Student: The target is TraD, a conjugal transfer protein from bacteria, perhaps only one domain of it. The binder is a minibinder of 87 residues. Here are the two starting sequences.
Target: MMDKLEITSHQMRRARTRSLIQLGTLIEAAGLAETFGIVLGSDLQKDPLMKHPIAALFKGLLELDSMAKSGEIHMRSYAEQGLEAFGKLNRVKTQR
Starting binder: DVKTIDDLLQLVDETLDEVLDEEEEDALDDLINDGDPMFAFRVIVIVSSIIFTEVIKNGRTKKSLKKAKKKMKKAIKDLQKAKKARQ

Modelled complex:
């Protein structure tokens, strides 16, 4: 009982981490890593090289946030377009 | 085969269950939640890339999961070293 609050907080952190990783896979699905020149993998020899590409991607996220706040995006329509676009990605090959 | 965003998110969640042990998940929580937001973003990008490129694109098989486990273990160790070196 006394550790229940700590366990719940730990579970919430774990769930948030998972959600962030899930969202991160959309960066890969959209091809943004390749577009921004983000070198991916477990080899940290390229660690300093990710600074500028990641910063550029972050700026793009800030601009998307600005567009959403300004009312330029109708969120329901944008979401429907995103769902349709996902189904057309090259990960989902039409042919071999 | 991944056709929808829901398919992707579910497959990633299932893949994370297979690829990470409890210690590694705790390490990721610490890497993402402690301190520098740009470092956290880098952690997220690297980890999600491993899952996507090794498992989602190649298919969720014993071989792809084993390879992803190896890459993930090394990536977490390297990121922990990189975090300490930034202090």
């Amino acid at each position: 009982m006394m550790d229940k609050l700590e366990i719940t907080s730990h579970q919430m952190r774990r769930a948030r981490t998972r959600s962030l990783i899930q969202l991160g896979t959309l960066i890969e699905a959209a091809g943004l890593a390749e577009t921004f020149g983000i070198v991916l993998g477990s080899d940290l020899q390229k660690d300093p090289l990710m600074k500028h590409p990641i910063a550029a991607l972050f700026k793009g996220l800030l601009e998307l946030d600005s567009m959403a706040k300004s009312g330029e995006i109708h969120m329901r329509s944008y979401a429907e377009q995103g769902l349709e676009a996902f189904g057309k990605l090259n990960r989902v090959k039409t042919q071999r | 085969d991944v056709k929808t965003i829901d398919d992707l998110l579910q497959l990633v969640d299932e893949t994370l269950d297979e690829v990470l042990d409890e210690e590694e998940e705790d390490a990721l929580d610490d890497l993402i939640n402690d301190g520098d937001p740009m470092f956290a973003f880098r952690v997220i990008v690297i980890v999600s890339s491993i899952i996507f490129t090794e498992v989602i694109k190649n298919g969720r098989t014993k071989k792809s999961l084993k390879k992803a486990k190896k890459k993930m273990k090394k990536a977490i160790k390297d990121l922990q070293k990189a975090k300490k070196a930034r202090q």
What does the site look like?

Tutor: It is mostly helical, with two characters. One part is basic: the target's R13, R14, R16 and R18, with H10 nearby. The other is greasy: the target's L20, I21, L26, I27, L57, L83 and F86, with T25 among them. A loop from L40 to Q45 borders the site, and E28 is an acidic spot near the greasy part. The starting binder answers with acids on helices 1 and 2 facing the arginines, and with hydrophobic side chains on helices 1 and 3. All the structures and binding effects we discuss are computed, not measured, so whether any design really binds is unknown.

Student: The first trial swaps L9N and L79W. On the binder's helix 1, L9 touches the target's Q22 and bonds to it through its backbone. L79, on helix 4, has no lasting contact. What happens?

Tutor: The predicted effect is neutral, so the parent stays. N9 keeps both the contact and the backbone hydrogen bond to Q22, while W79 only grazes the target's L44. Probably little changes because the bond at position 9 doesn't depend on the side chain.

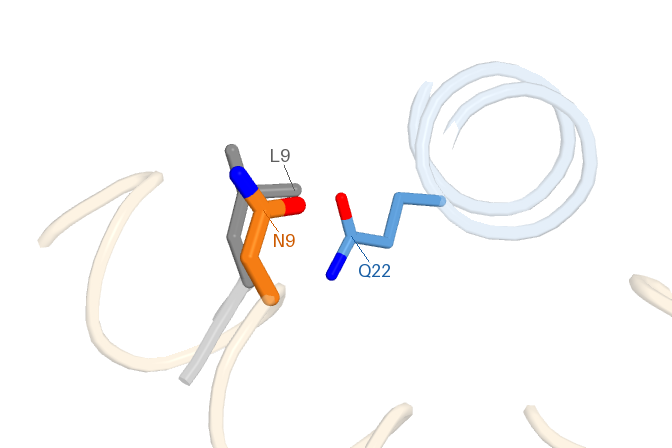
Close-up of L9N beside the target's Q22, with the old side chain in gray, the new one in orange and the target's residues in blue. Here and below, any dashes link polar atoms that lie close in one sampled model; a bond that most other predictions lack is treated as absent in the text.

Student: Next come E22S, E25Y, F52W and K74E. On helix 2, E22 sits loosely near the target's R14, and E25 forms salt bridges with R14 and R18. On helix 3, F52 lies against E28, A29 and R91. K74, on helix 4, touches nothing lasting.

Tutor: The calculation sees no real difference, and the parent is kept. S22 now hydrogen-bonds to the target's R14, and Y25 to R18 while touching R14 and T17. W52 holds E28 and A29 but loses R91. New hydrogen bonds may offset the lost charge pairs, though four swaps together can't show which matters.

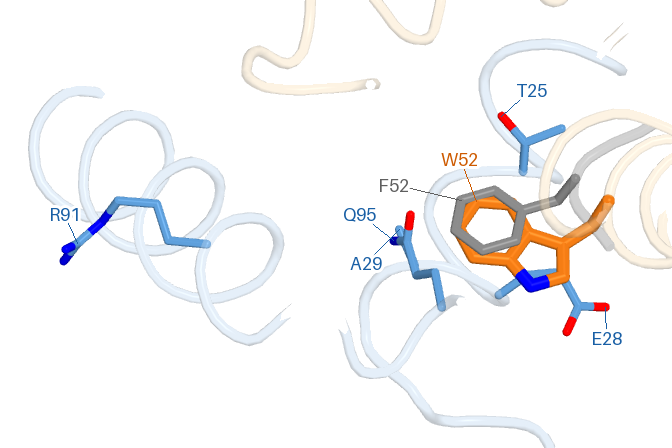
Close-up of F52W with the target's T25, E28, A29, R91 and Q95.

Student: Now a single swap, L16W. L16 is on helix 1, against the target's R18 and I21. Does a larger ring help?

Tutor: It makes no clear difference in the prediction, so the parent is unchanged. W16 adds contact with the target's T17 while keeping R18 and I21. However, the binder's D17 and E25 lose their salt bridges with R18. The extra surface is probably paid for in lost charge pairing.

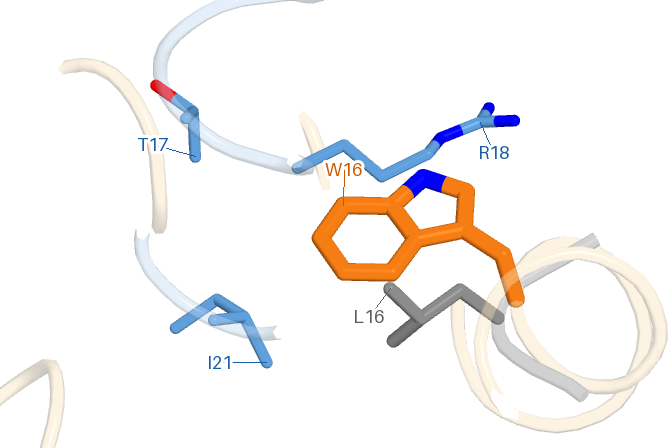
Close-up of L16W with the target's T17, R18 and I21.

Student: Another single swap: S49D, on helix 3. S49 hydrogen-bonds to the target's E28 and also touches L40. An acid beside an acid sounds risky.

Tutor: Yet S49D is favored by the calculation, and it becomes the new parent. D49 still touches the target's L40, but now sits close to E28, whose charge should repel it. Elsewhere, the binder's R42 gains a salt bridge with the target's D43, and V45 gains contact with L44. Those gains may outweigh the repulsion, but the contacts at position 49 don't explain the result by themselves.

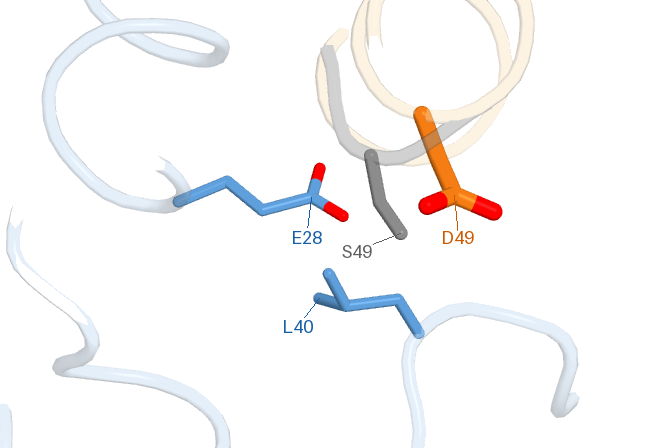
Close-up of S49D with the target's E28 and L40.

Student: On that parent, the trial is F39Y with I44V, both on helix 3. F39 only skims the target's Q45, and I44 rests on L20.

Tutor: The outcome is a tie, and the parent stays. Y39 remains at the edge of Q45, and V44 still covers the target's L20. Valine is a slightly smaller hydrophobic side chain, so it plausibly does the same job as isoleucine here.

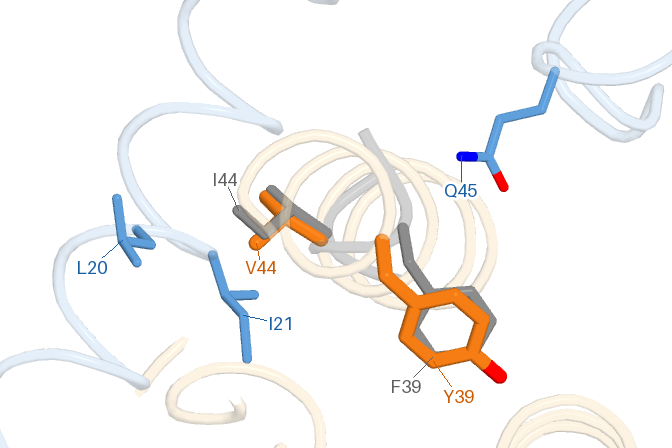
Close-up of I44V and F39Y with the target's L20, I21 and Q45.

Student: What about K3Y, F39L, I44W and D49H together? K3, in the first loop, is at the fringe of the target's F86 and G87. F39 is still marginal, I44 covers L20, and D49 lies by E28 and L40.

Tutor: This set is strongly disfavored by the calculation, so the parent stays. Oddly, the contacts grow: W44 reaches the target's L20, L23, G24, I27 and L61, and H49 hydrogen-bonds to E28. Y3 stays marginal, and L39 has no lasting contact. But R42 loses its salt bridge with D43, and V45 its contact with L44. Tryptophan's bulk may disturb the fit, although no single swap can be blamed.

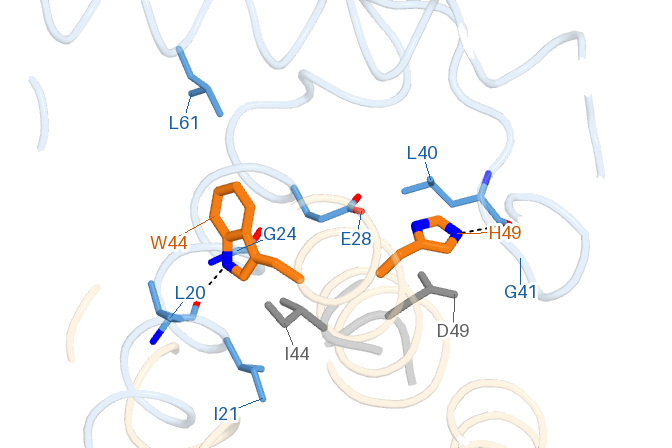
Close-up of I44W and D49H with the target's L20, I21, G24, E28, L40, G41 and L61.

Student: Then V2I and E25Q. V2, in the first loop, sits on the target's F86, and E25 still has salt bridges with R14 and R18.

Tutor: The predicted effect is neutral, and the parent stands. I2 keeps F86, and Q25 holds the target's R14 and R18 by hydrogen bonds instead of charge. Glutamine is about the size of glutamate and still polar, which probably lets it stand in.

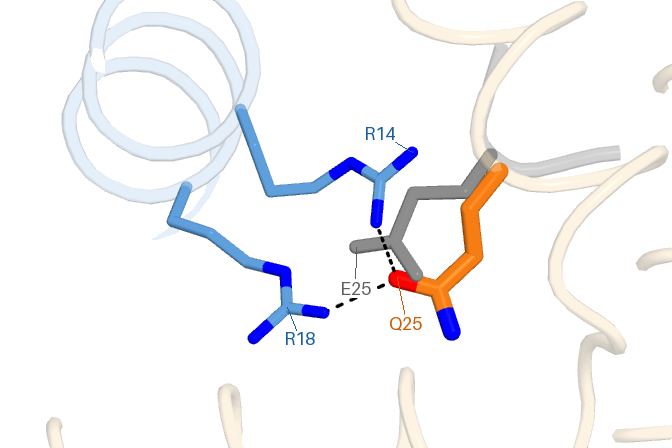
Close-up of E25Q with the target's R14 and R18.

Student: The next pair is I32L and F41Y. On helix 2, I32 touches the target's T17. On helix 3, F41 touches L44 and I54.

Tutor: The predicted effect is negative, so the parent remains. L32 keeps T17. Y41 hydrogen-bonds to the backbone of the target's I54 and F58 and touches L57 and L61 as well, but loses L44. More contacts, then, and a worse prediction. Placing a polar hydroxyl among greasy residues may carry a cost, but the contacts don't settle it.

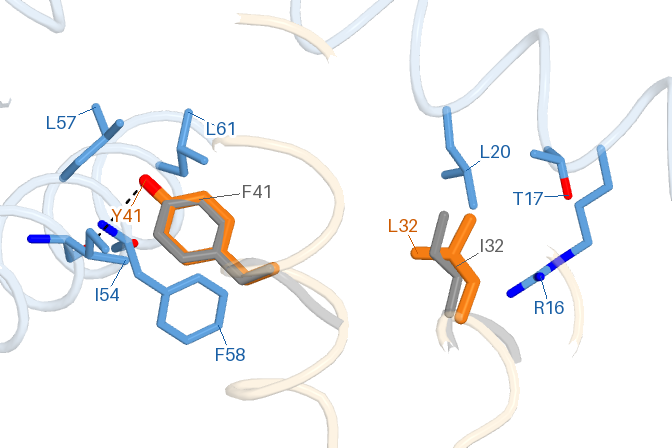
Close-up of F41Y and I32L, with the old binder laid onto the new pose and the target's R16, T17, L20, I54, L57, F58 and L61.

Student: Now four swaps: D13N, E25Q, M38L and V45M. D13, on helix 1, pairs with the target's R18 by charge and by a backbone hydrogen bond. E25 has its salt bridges with R14 and R18. On helix 3, M38 touches Q45, and V45 touches L40 and L44.

Tutor: The set is favored by the calculation and becomes the new parent. N13 gives up R18 and hydrogen-bonds to the target's Q22. Q25 again hydrogen-bonds to R14 and R18, and L38 keeps Q45. M45 reaches G24 and I27 while holding L40, though it leaves L44. The longer hydrophobic side chain at 45 is a plausible contributor, but the four swaps aren't separated.

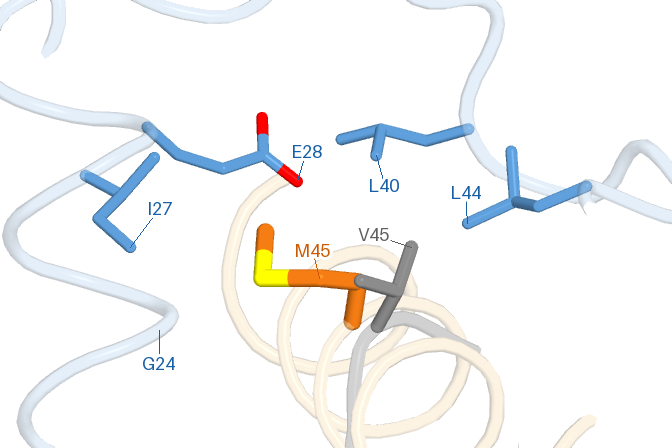
Close-up of V45M with the target's G24, I27, E28, L40 and L44.

Student: With that parent, try L8F, F41L, R42P and I44H. L8, on helix 1, touches the target's T25, L26 and F86. The others are on helix 3: F41 touches L44, R42 pairs with D43, and I44 covers L20.

Tutor: The predicted effect is strongly negative, and the parent is kept. F8 adds the target's A29 and V92, and H44 stays on L20, but L41 and P42 have no lasting contact. Proline fits poorly within a helix, and this one also removes the charge pair with D43. That is a likely problem, though not a proven sole cause.

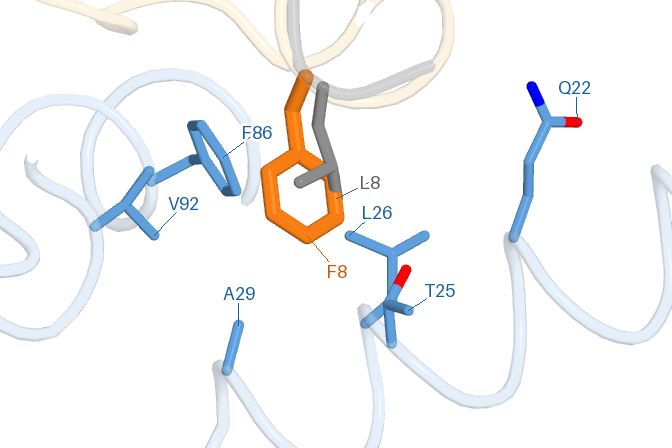
Close-up of L8F with the target's Q22, T25, L26, A29, F86 and V92.

Student: How about two tyrosines, M45Y and D49Y? M45 touches the target's G24, I27 and L40, while D49 touches E28 and L40.

Tutor: The pair is disfavored by the calculation, so the parent stays. Y45 hydrogen-bonds to the target's E28 and keeps L40, but drops G24 and I27. Y49 keeps only L40. Losing the greasy contact at 45 may outweigh the new hydrogen bond, but the two swaps can't be told apart.

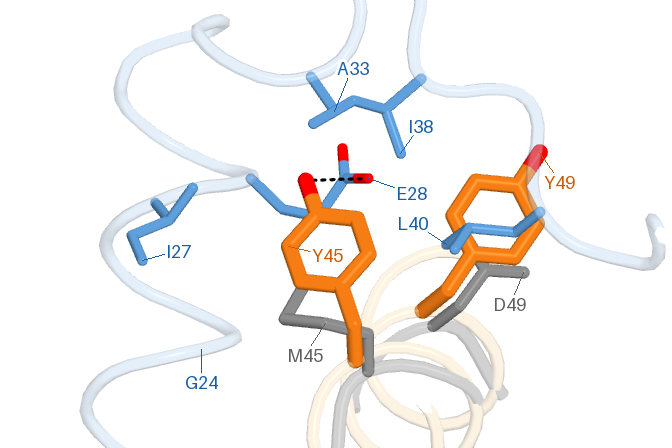
Close-up of M45Y and D49Y with the target's G24, I27, E28, A33, I38 and L40.

Student: The next trial is K57Q with R86T. K57, at the far end of helix 3, hovers near the target's R91, K93, T94 and Q95. R86, on helix 4, hydrogen-bonds to Q45.

Tutor: The prediction barely moves, and the parent is retained. Q57 touches the target's R91 and hydrogen-bonds to its backbone, while T86 loses Q45. One hydrogen bond gained and one lost could roughly cancel out.

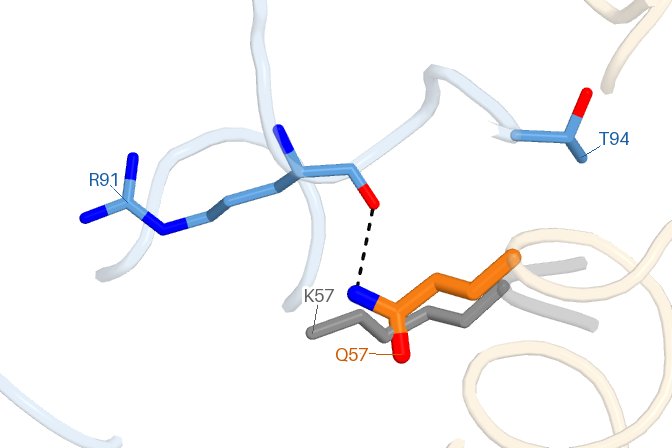
Close-up of K57Q with the target's R91 and T94.

Student: Then D29G and L38E. On helix 2, D29 forms a salt bridge with the target's R14, hydrogen-bonds to T17 and touches R13. On helix 3, L38 touches Q45.

Tutor: The predicted effect is negative, so the parent holds. G29 is left at the margin of R13 and T17, with no salt bridge, and E38 leaves Q45 for the edge of the target's K51. Glycine has no side chain to answer the arginines, which probably hurts, though L38E may contribute.

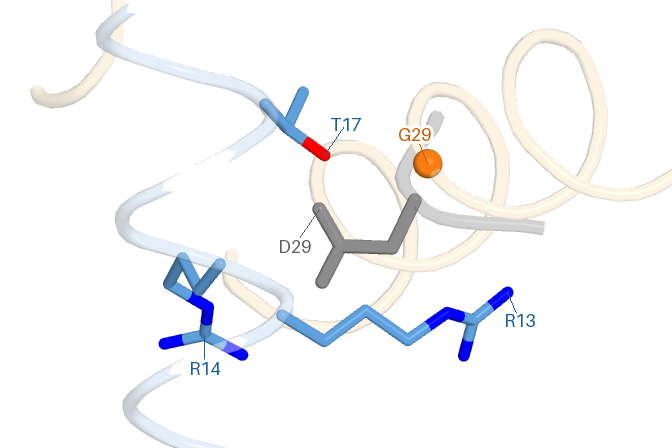
Close-up of D29G with the target's R13, R14 and T17.

Student: Next, D1S and S48A. D1, in the first loop, hydrogen-bonds to the target's T94. S48, on helix 3, touches G24 and T25 and hydrogen-bonds to the backbone of I21. Both swaps seem to give something up.

Tutor: Even so, the pair is favored by the calculation and becomes the new parent. S1 just brushes T94, and A48 keeps G24 and T25 without the hydrogen bond. Alanine is small and nonpolar, which may suit this tight, greasy spot, but the contacts alone don't explain the gain or divide it between the swaps.

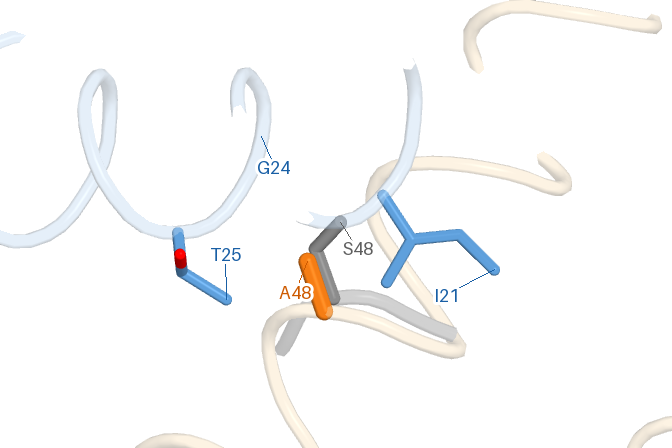
Close-up of S48A with the target's I21, G24 and T25.

Student: From there, M45T and I51L, both on helix 3. M45 touches the target's G24, I27 and L40, and I51 is only marginally near I21.

Tutor: The predicted effect is negative, and the parent stays. T45 keeps L40 but loses G24 and I27, while L51 remains marginal. Threonine is shorter and more polar than methionine, so the lost greasy contact is a likely reason.

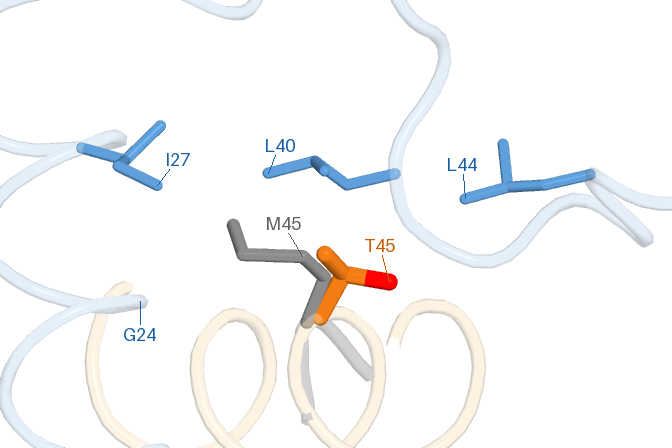
Close-up of M45T with the target's G24, I27, L40 and L44.

Student: And F41L alone? F41 touches the target's L44.

Tutor: F41L is disfavored by the calculation, so the parent is unchanged. L41 has no lasting contact with the target, and the binder's M45 also loses I27. Leucine is smaller than phenylalanine and lacks its ring, which probably explains the lost reach.

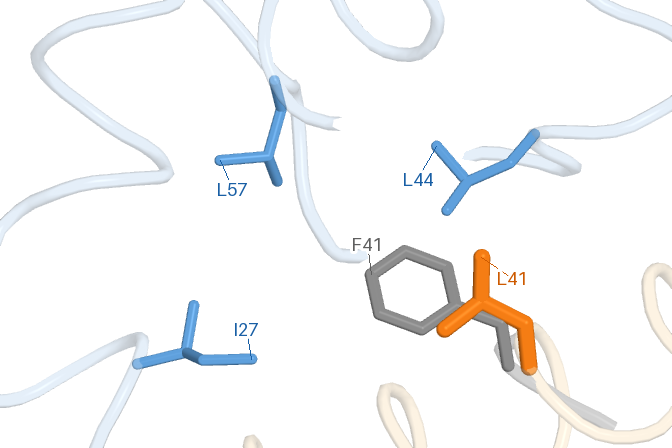
Close-up of F41L with the target's I27, L44 and L57.

Student: So which design ends up best?

Tutor: The parent that came from D1S and S48A. It also carries S49D, D13N, E25Q, M38L and V45M, and the calculation strongly favors it over the start.
Final binder: SVKTIDDLLQLVNETLDEVLDEEEQDALDDLINDGDPLFAFRVIMIVADIIFTEVIKNGRTKKSLKKAKKKMKKAIKDLQKAKKARQ

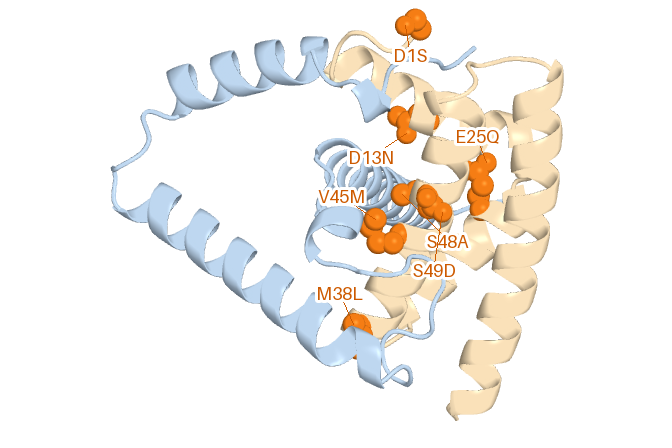
The whole final complex, with the target in pale blue, the binder in pale orange and the side chains that differ from the start as orange spheres.

Student: What does this target want from a binder, then?

Tutor: The predictions favor matching its two characters. Against the target's arginines, they favor acidic or polar side chains on helices 1 and 2: D17, E22, D26, D29 and D30, with Q25 hydrogen-bonding. Charge isn't needed everywhere, since E25Q is neutral alongside V2I and appears again in a favored set. Removing the side chain at 29 is best avoided, though that evidence comes from a paired trial.

Against the greasy part, they favor hydrophobic side chains at V2, I5, L8, V12, I44, V47 and F52. Position 41 has the clearest lesson: keep phenylalanine, because leucine is disfavored even alone, and tyrosine fares worse in a pair. At 45, a long, flexible methionine looks best, as tyrosine and threonine both sit in disfavored pairs. At 44, valine is tolerated, while tryptophan and histidine appear only in strongly disfavored sets.

Helix 3 should stay free of proline, and alanine seems to suit position 48. Aspartate at 49 is favored despite the nearby E28, so treat it as an observation, not a rule about acids. Above all, extra contacts don't guarantee a better prediction: W44 and Y41 both gain them in disfavored trials.